The starting design is a 64-residue helical minibinder for a nucleotidyltransferase domain-containing protein from Thermodesulfobacteriota. Modelled together with this target, it settles into no reliable position. All structures and binding effects described here come from computation rather than experiment.

Target sequence: MKNIEMLKKEIVKRLRPVDPKSVILFGSHAYGKPDGESDIDLYVVTKDDFIPQNYHEKRKIVRRISRSLMDLRLKVSLDLMVHTSPMNKKFYALRSSFAKEIQEKGIRLL

Starting design: GLSVDEAFKRTAEELDDPAEAKFMQRNFEELASSLTDEASKRKIAEKIFDAFGKNPEKFFKLLQ

Co-folded model of the target and the binder:
């Protein structure tokens, strides 16, 4: 319990300089009962206004976020999903229960 | 070729990022679980690849 509040602060500290559009914590640590083996589920939307045309463009976007979290990821298991703004629009447009869960129950950290 | 369900699973499992594969598979299962029509399942799979910015070429090859 206490570790998750500290972890939220550590995530915000590292991601604020990257200036994302949003950072959402979801899954068991947001609205479930995490155990010691639960991954931290993190959804980062960047302010980029394009959809990556190829693997290398997508990789650059993800690396910018992942690099900022590198030291934290050595200590905790993070499942990281990274979308640009238009990718985020497409993801929410799926209207899956997963997308709705993030929108309705996720904890917005930034 | 493989069914849409199996082709999607195999394509997602071969992604570099296991977390992304997990989230894509979750979306597919939740959107397609009640469908029996392979064409409708294929359209859902294509929308998920598009939403996650993934090339569906391997998925299509596995269907053949």
């Amino acid at each position: 319990m206490k570790n998750i509040e500290m972890l939220k602060k550590e995530i915000v500290k590292r991601l604020r300089p990257v200036d994302p559009k949003s950072v959402i914590l979801f899954g068991s640590h947001a609205y479930g009962k995490p155990d010691g083996e639960s991954d931290i589920d993190l959804y980062v939307v960047t302010k980029d206004d394009f959809i990556p045309q190829n693997y290398h463009e997508k990789r650059k976007i993800v690396r910018r976020i992942s690099r900022s979290l590198m030291d934290l990821r050595l200590k905790v298991s993070l499942d990281l999903m990274v979308h640009t703004s238009p990718m985020n629009k497409k993801f929410y447009a799926l209207r899956s229960s997963f997308a709705k869960e993030i929108q309705e129950k996720g904890i917005r950290l930034l | 070729g493989l069914s849409v369900d199996e082709a999607f699973k195999r394509t997602a499992e071969e992604l570099d990022d296991p977390a992304e594969a997990k989230f894509m598979q979750r979306n597919f299962e939740e959107l397609a679980s009640s469908l029996t029509d392979e064409a409708s399942k294929r359209k859902i799979a294509e929308k998920i690849f598009d939403a996650f910015g993934k090339n569906p070429e391997k998925f299509f090859k596995l269907l053949q």

## Mutant 1: D50E

The annotation for D50E, in the binder's third helix, is a predicted gain in affinity. The complex now takes on a definite arrangement, in which Glu50 lies against the target's Lys90 and forms a salt bridge with it. Glutamate has the charge of aspartate and one more methylene, so the gain probably comes from reach. This mutant becomes the best design so far.

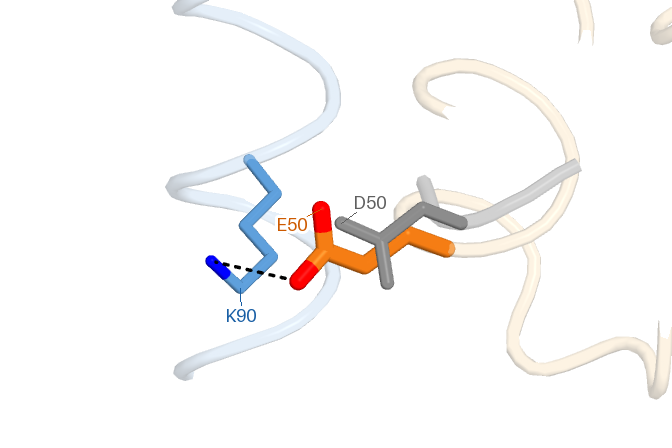
D50E beside the target's Lys90, with the old side chain in gray, the new one in orange and target residues in blue. Dashes in these pictures mark polar contacts in a single prediction; the discussion ignores those that don't recur across predictions.

## Mutant 2: E30K+E50R

For the E30K+E50R mutant, the predicted strength of binding shrinks. Glu30, in the binder's second helix, hydrogen-bonds to the target's Ser97 and to the backbone of Ser97 and Phe98, while Glu50 pairs with Lys90. With both charges reversed, the binder cannot be placed with confidence. Lysine cannot accept hydrogen bonds and arginine should repel Lys90, so either mutation could be responsible.

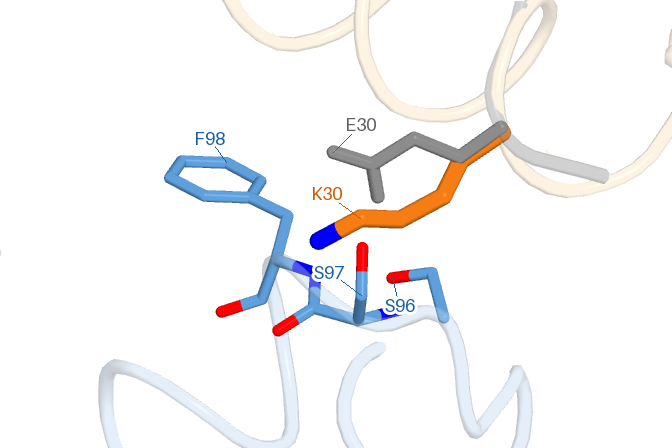
E30K laid onto the earlier design's pose, with the target's Ser96, Ser97 and Phe98.

## Mutant 3: F52D

Versus the best design so far, F52D is expected to be much the weaker binder. Phe52, in the third helix, rests against the target's Met81, His83 and Phe91, and its backbone hydrogen-bonds to Lys58. Aspartate leaves no dependable pose, presumably because a small, charged group is a poor substitute for a ring on this largely nonpolar patch.

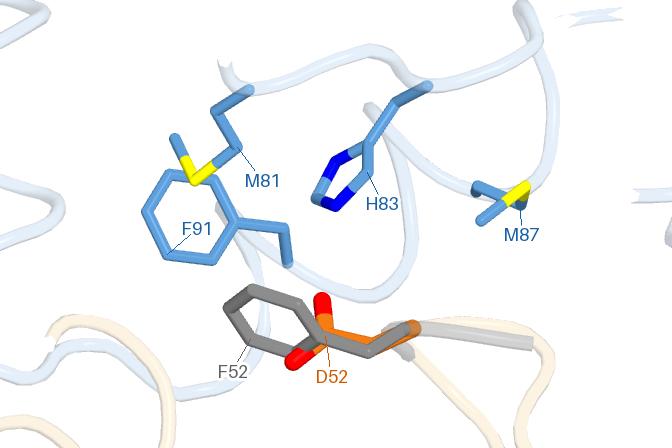
F52D laid onto the earlier design's pose, with the target's Met81, His83, Met87 and Phe91.

## Mutant 4: K22W

For K22W, the computed effect on binding is strongly unfavorable. Lys22, in the second helix, forms a salt bridge with the target's Asp79. Tryptophan removes that pairing, and the binder's placement becomes uncertain. A bulky ring may be hard to accommodate beside this acidic part of the target.

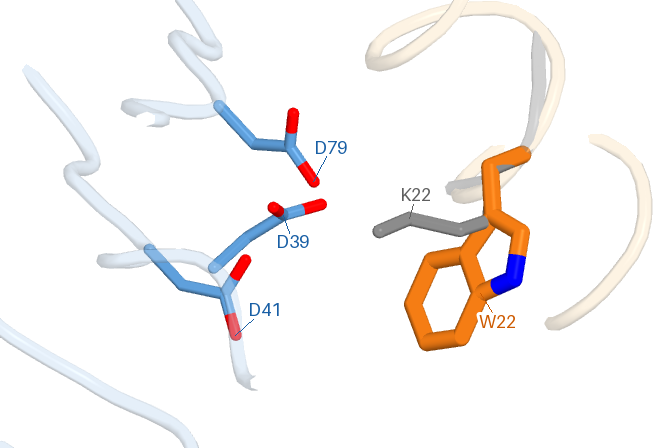
K22W laid onto the earlier design's pose, with the target's Asp39, Asp41 and Asp79.

## Mutant 5: F23W+K54V

Once F23W+K54V is made, the binder is predicted to grip the target far more tightly. Phe23, in the second helix, touches the target's Phe26, Asp79, Met81 and Phe98. The larger Trp23 keeps these neighbors and also reaches Asp41 and Leu80. In the loop after the third helix, Val54 only grazes the target's Lys58, where Lys54 had placed a like charge. The binder's Glu30, meanwhile, stops packing against Phe98.

Fuller packing and relief of repulsion are both plausible causes, and this mutant cannot separate them. Both mutations are carried forward, joining D50E.

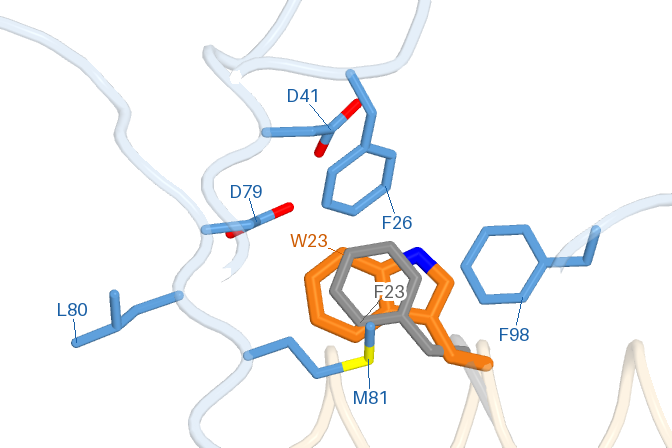
F23W among the target's Phe26, Asp41, Asp79, Leu80, Met81 and Phe98.

## Mutant 6: A51T

In this binder, A51T sharply reduces predicted binding. Ala51, in the third helix, fits against the target's Lys90 and Phe91, and with threonine there is no convincing pose. The space may admit little more than a methyl group.

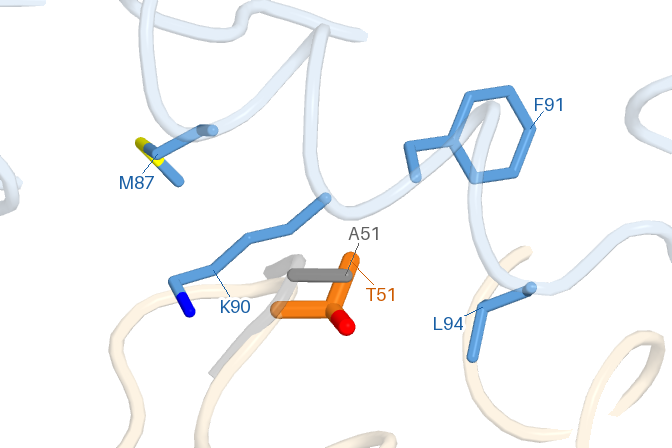
A51T near the target's Met87, Lys90, Phe91 and Leu94.

## Mutant 7: L31F

L31F is annotated with a large predicted loss of affinity. Phe31, in the second helix, touches the target's Leu94 and Ser96 just as Leu31 does. The losses appear elsewhere: the binder's Trp23 parts from Asp79 and Leu80, and its Ile48 parts from Leu94. The larger ring seems to shift the binder, keeping its own contacts at the expense of others.

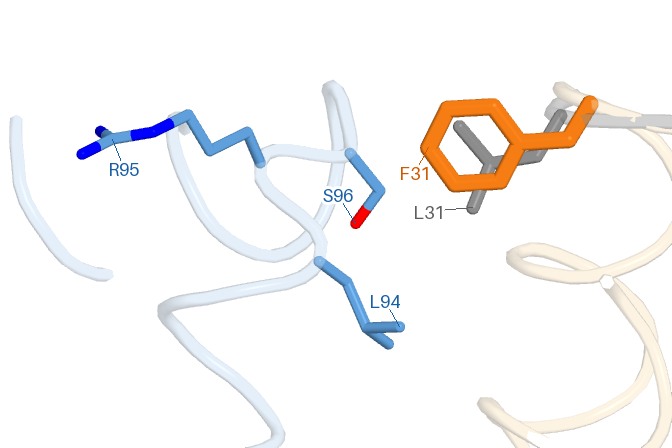
L31F beside the target's Leu94, Arg95 and Ser96.

## Mutant 8: I48M

With I48M, the modelled strength of binding falls steeply. Ile48, in the third helix, packs against the target's Leu94, whereas the methionine mutant has no well-defined position. Both side chains are hydrophobic, which suggests that the compact, branched shape of isoleucine matters, either at the interface or in holding the binder's helices together.

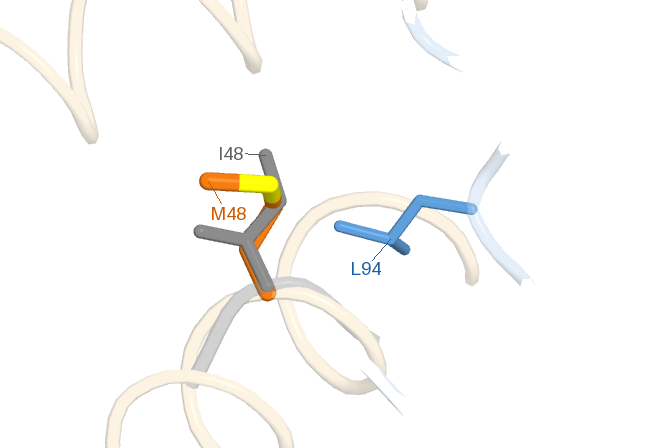
I48M next to the target's Leu94.

## Mutant 9: D17S+E20I

Compared with the best design so far, D17S+E20I is predicted to be the weaker binder. Asp17, in the loop before the second helix, only brushes the target's Leu80, and Ser17 makes no lasting contact. Within that helix, Glu20 forms a salt bridge with the target's Lys58, which Ile20 trades for packing against Met81. The binder's Lys22 also loses its bridge to Asp79, and its Phe52 loses contact with His83. The new packing apparently fails to repay these losses, though neither mutation is tested alone.

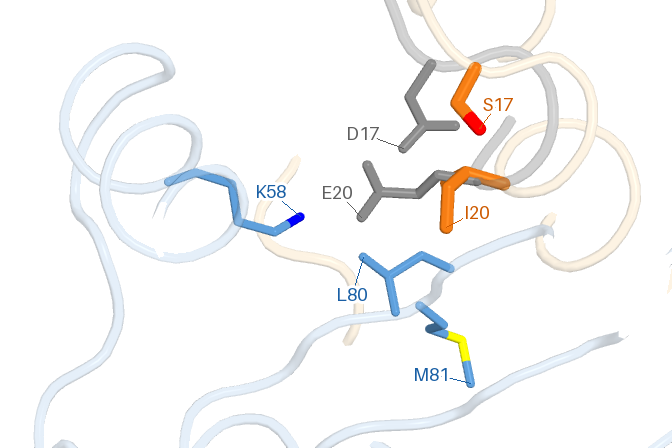
E20I and D17S with the target's Lys58, Leu80 and Met81.

## Mutant 10: G53L

The predicted call on G53L is strongly unfavorable. Gly53, in the loop just past the third helix, lies in light contact with the target's Ile51, Pro52, Lys58 and Met87. With leucine, the complex is no longer confidently modelled. There may be no room for a side chain, or the turn may need a backbone conformation that glycine adopts most easily.

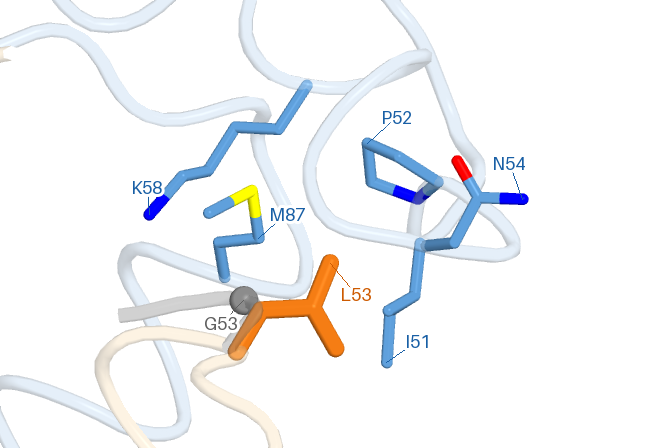
G53L near the target's Ile51, Pro52, Asn54, Lys58 and Met87.

## Mutant 11: W23M

After W23M, the binder is expected to hold the target far more loosely. Trp23 spans the target surface from Phe26 and Phe98 to the strand bearing Asp79, Leu80 and Met81, and methionine yields no reliable pose. Since phenylalanine also supported a defined complex, the site appears to favor a broad aromatic ring over a flexible chain.

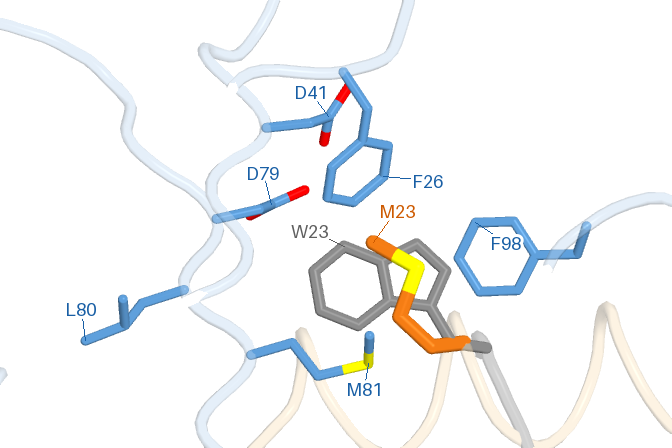
W23M among the target's Phe26, Asp41, Asp79, Leu80, Met81 and Phe98.

## Mutant 12: A51L

A51L greatly reduces the computed binding. Leucine replaces the methyl group that meets the target's Lys90 and Phe91, and the binder's position again becomes uncertain. Polar threonine and nonpolar leucine fare alike here, pointing to size as the likely constraint.

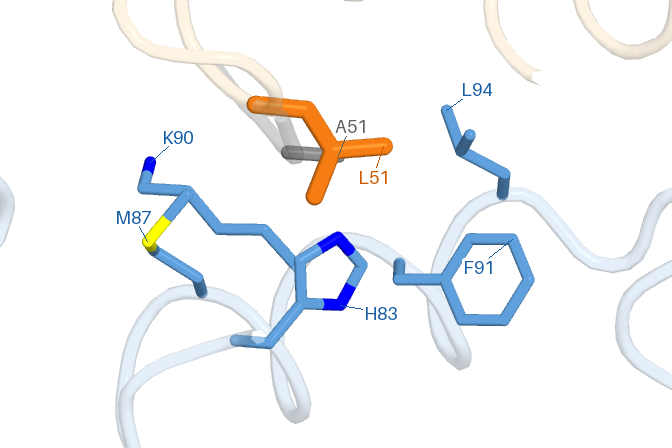
A51L near the target's His83, Met87, Lys90, Phe91 and Leu94.

## Mutant 13: K22R+E30L

The predicted annotation for K22R+E30L is strongly affinity-reducing. Arg22 preserves the salt bridge that Lys22 makes with the target's Asp79. Leu30 gains packing against the target's Phe98 but gives up the hydrogen bonds from Glu30 to Ser97 and its backbone. Those lost bonds are the likelier cause, although a cost from arginine cannot be excluded.

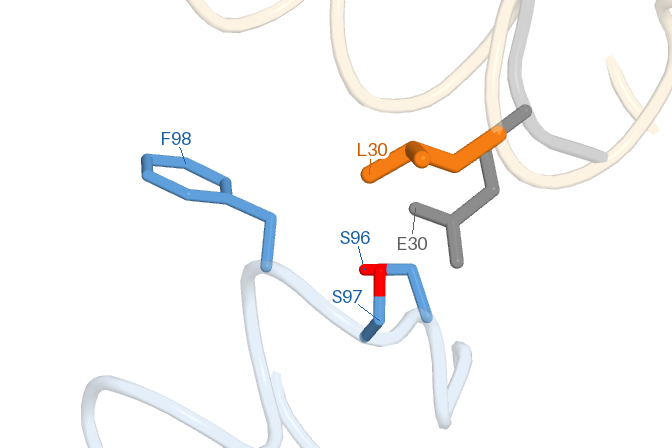
E30L beside the target's Ser96, Ser97 and Phe98.

## Mutant 14: N27D

For N27D, the predicted strength of binding grows greatly. Asp27, in the second helix, hydrogen-bonds to the target's Ser96 and rests on Phe98, just as Asn27 does, while the binder's Lys22 loses its salt bridge with Asp79. The contacts therefore do not explain the gain. One possibility is that a carboxylate accepts a stronger hydrogen bond from serine than an amide does. N27D is carried forward into the best design so far.

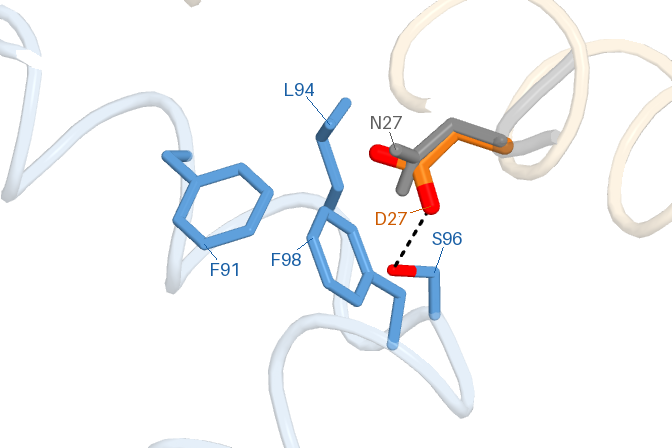
N27D with the target's Phe91, Leu94, Ser96 and Phe98.

## Mutant 15: E30K

Against the best design so far, E30K is predicted to be a far weaker binder. Glu30 lies along the target's Ser96 and Ser97 and hydrogen-bonds to Ser97 and its backbone. Lysine, now introduced alone, is enough to leave the pose unresolved. Together with the earlier lysine and leucine mutants, this suggests that the site calls for a hydrogen-bond acceptor.

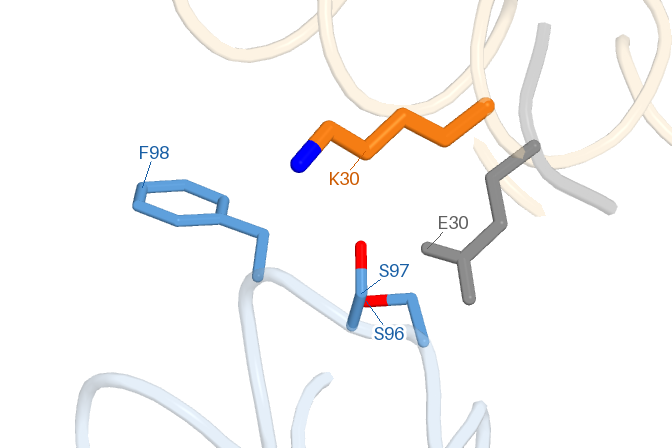
E30K beside the target's Ser96, Ser97 and Phe98.

## Mutant 16: D16E

The computed effect of D16E on binding is roughly neutral. Asp16, in the loop before the second helix, hydrogen-bonds to the target's Tyr55 and packs against it. Glu16 keeps the hydrogen bond but exchanges the packing for a salt bridge with Arg59. The changes seem to cancel, and Asp16 is retained.

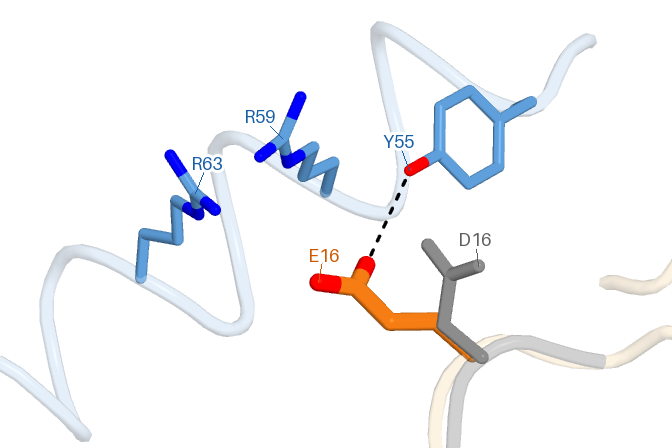
D16E with the target's Tyr55, Arg59 and Arg63.

## What the target wants from a binder

The best design overall is mutant 14, which carries F23W+N27D+D50E+K54V. It has a confidently modelled interface and is predicted to bind far better than the starting design.

Final design: GLSVDEAFKRTAEELDDPAEAKWMQRDFEELASSLTDEASKRKIAEKIFEAFGVNPEKFFKLLQ

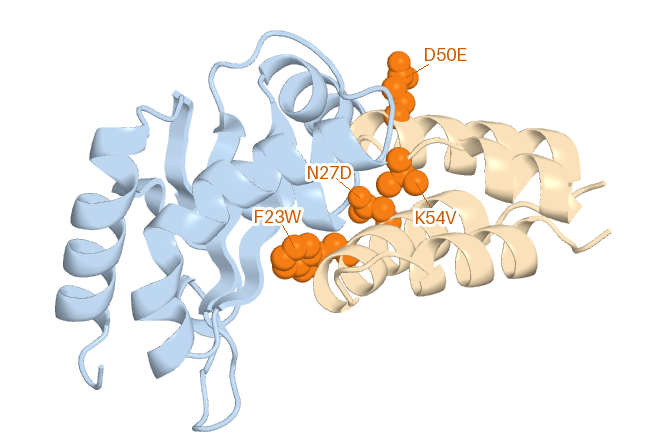
The final complex, with the target in pale blue, the binder in pale orange and the side chains that differ from the start as orange spheres.

The predictions favor an interface built on the binder's second and third helices, with an aromatic anchor in each. Trp23 covers the target's Phe26, Phe98 and the strand from Asp79 to Met81, while Phe52 meets Met81, His83 and Phe91. Around these anchors the fit appears exacting, favoring Leu31 and Ile48 against the target's Leu94, and the very small Ala51 and Gly53.

The favored polar partners are mostly acidic. The binder's Asp27 and Glu30 bond to the target's Ser96 and Ser97, Glu50 pairs with Lys90, and Glu20 pairs with Lys58. Either acid serves at binder position 16, beside the target's Tyr55. The binder's Arg26 also bridges to the target's Glu101, though no mutant tests its worth.

The predictions argue against losing either aromatic anchor, enlarging binder positions 31, 51 or 53, putting methionine at 48 or tryptophan at 22, and replacing the carboxylate at 30. More tentatively, because these changes came in pairs, they discourage positive charge at 50 or 54, facing the target's lysines.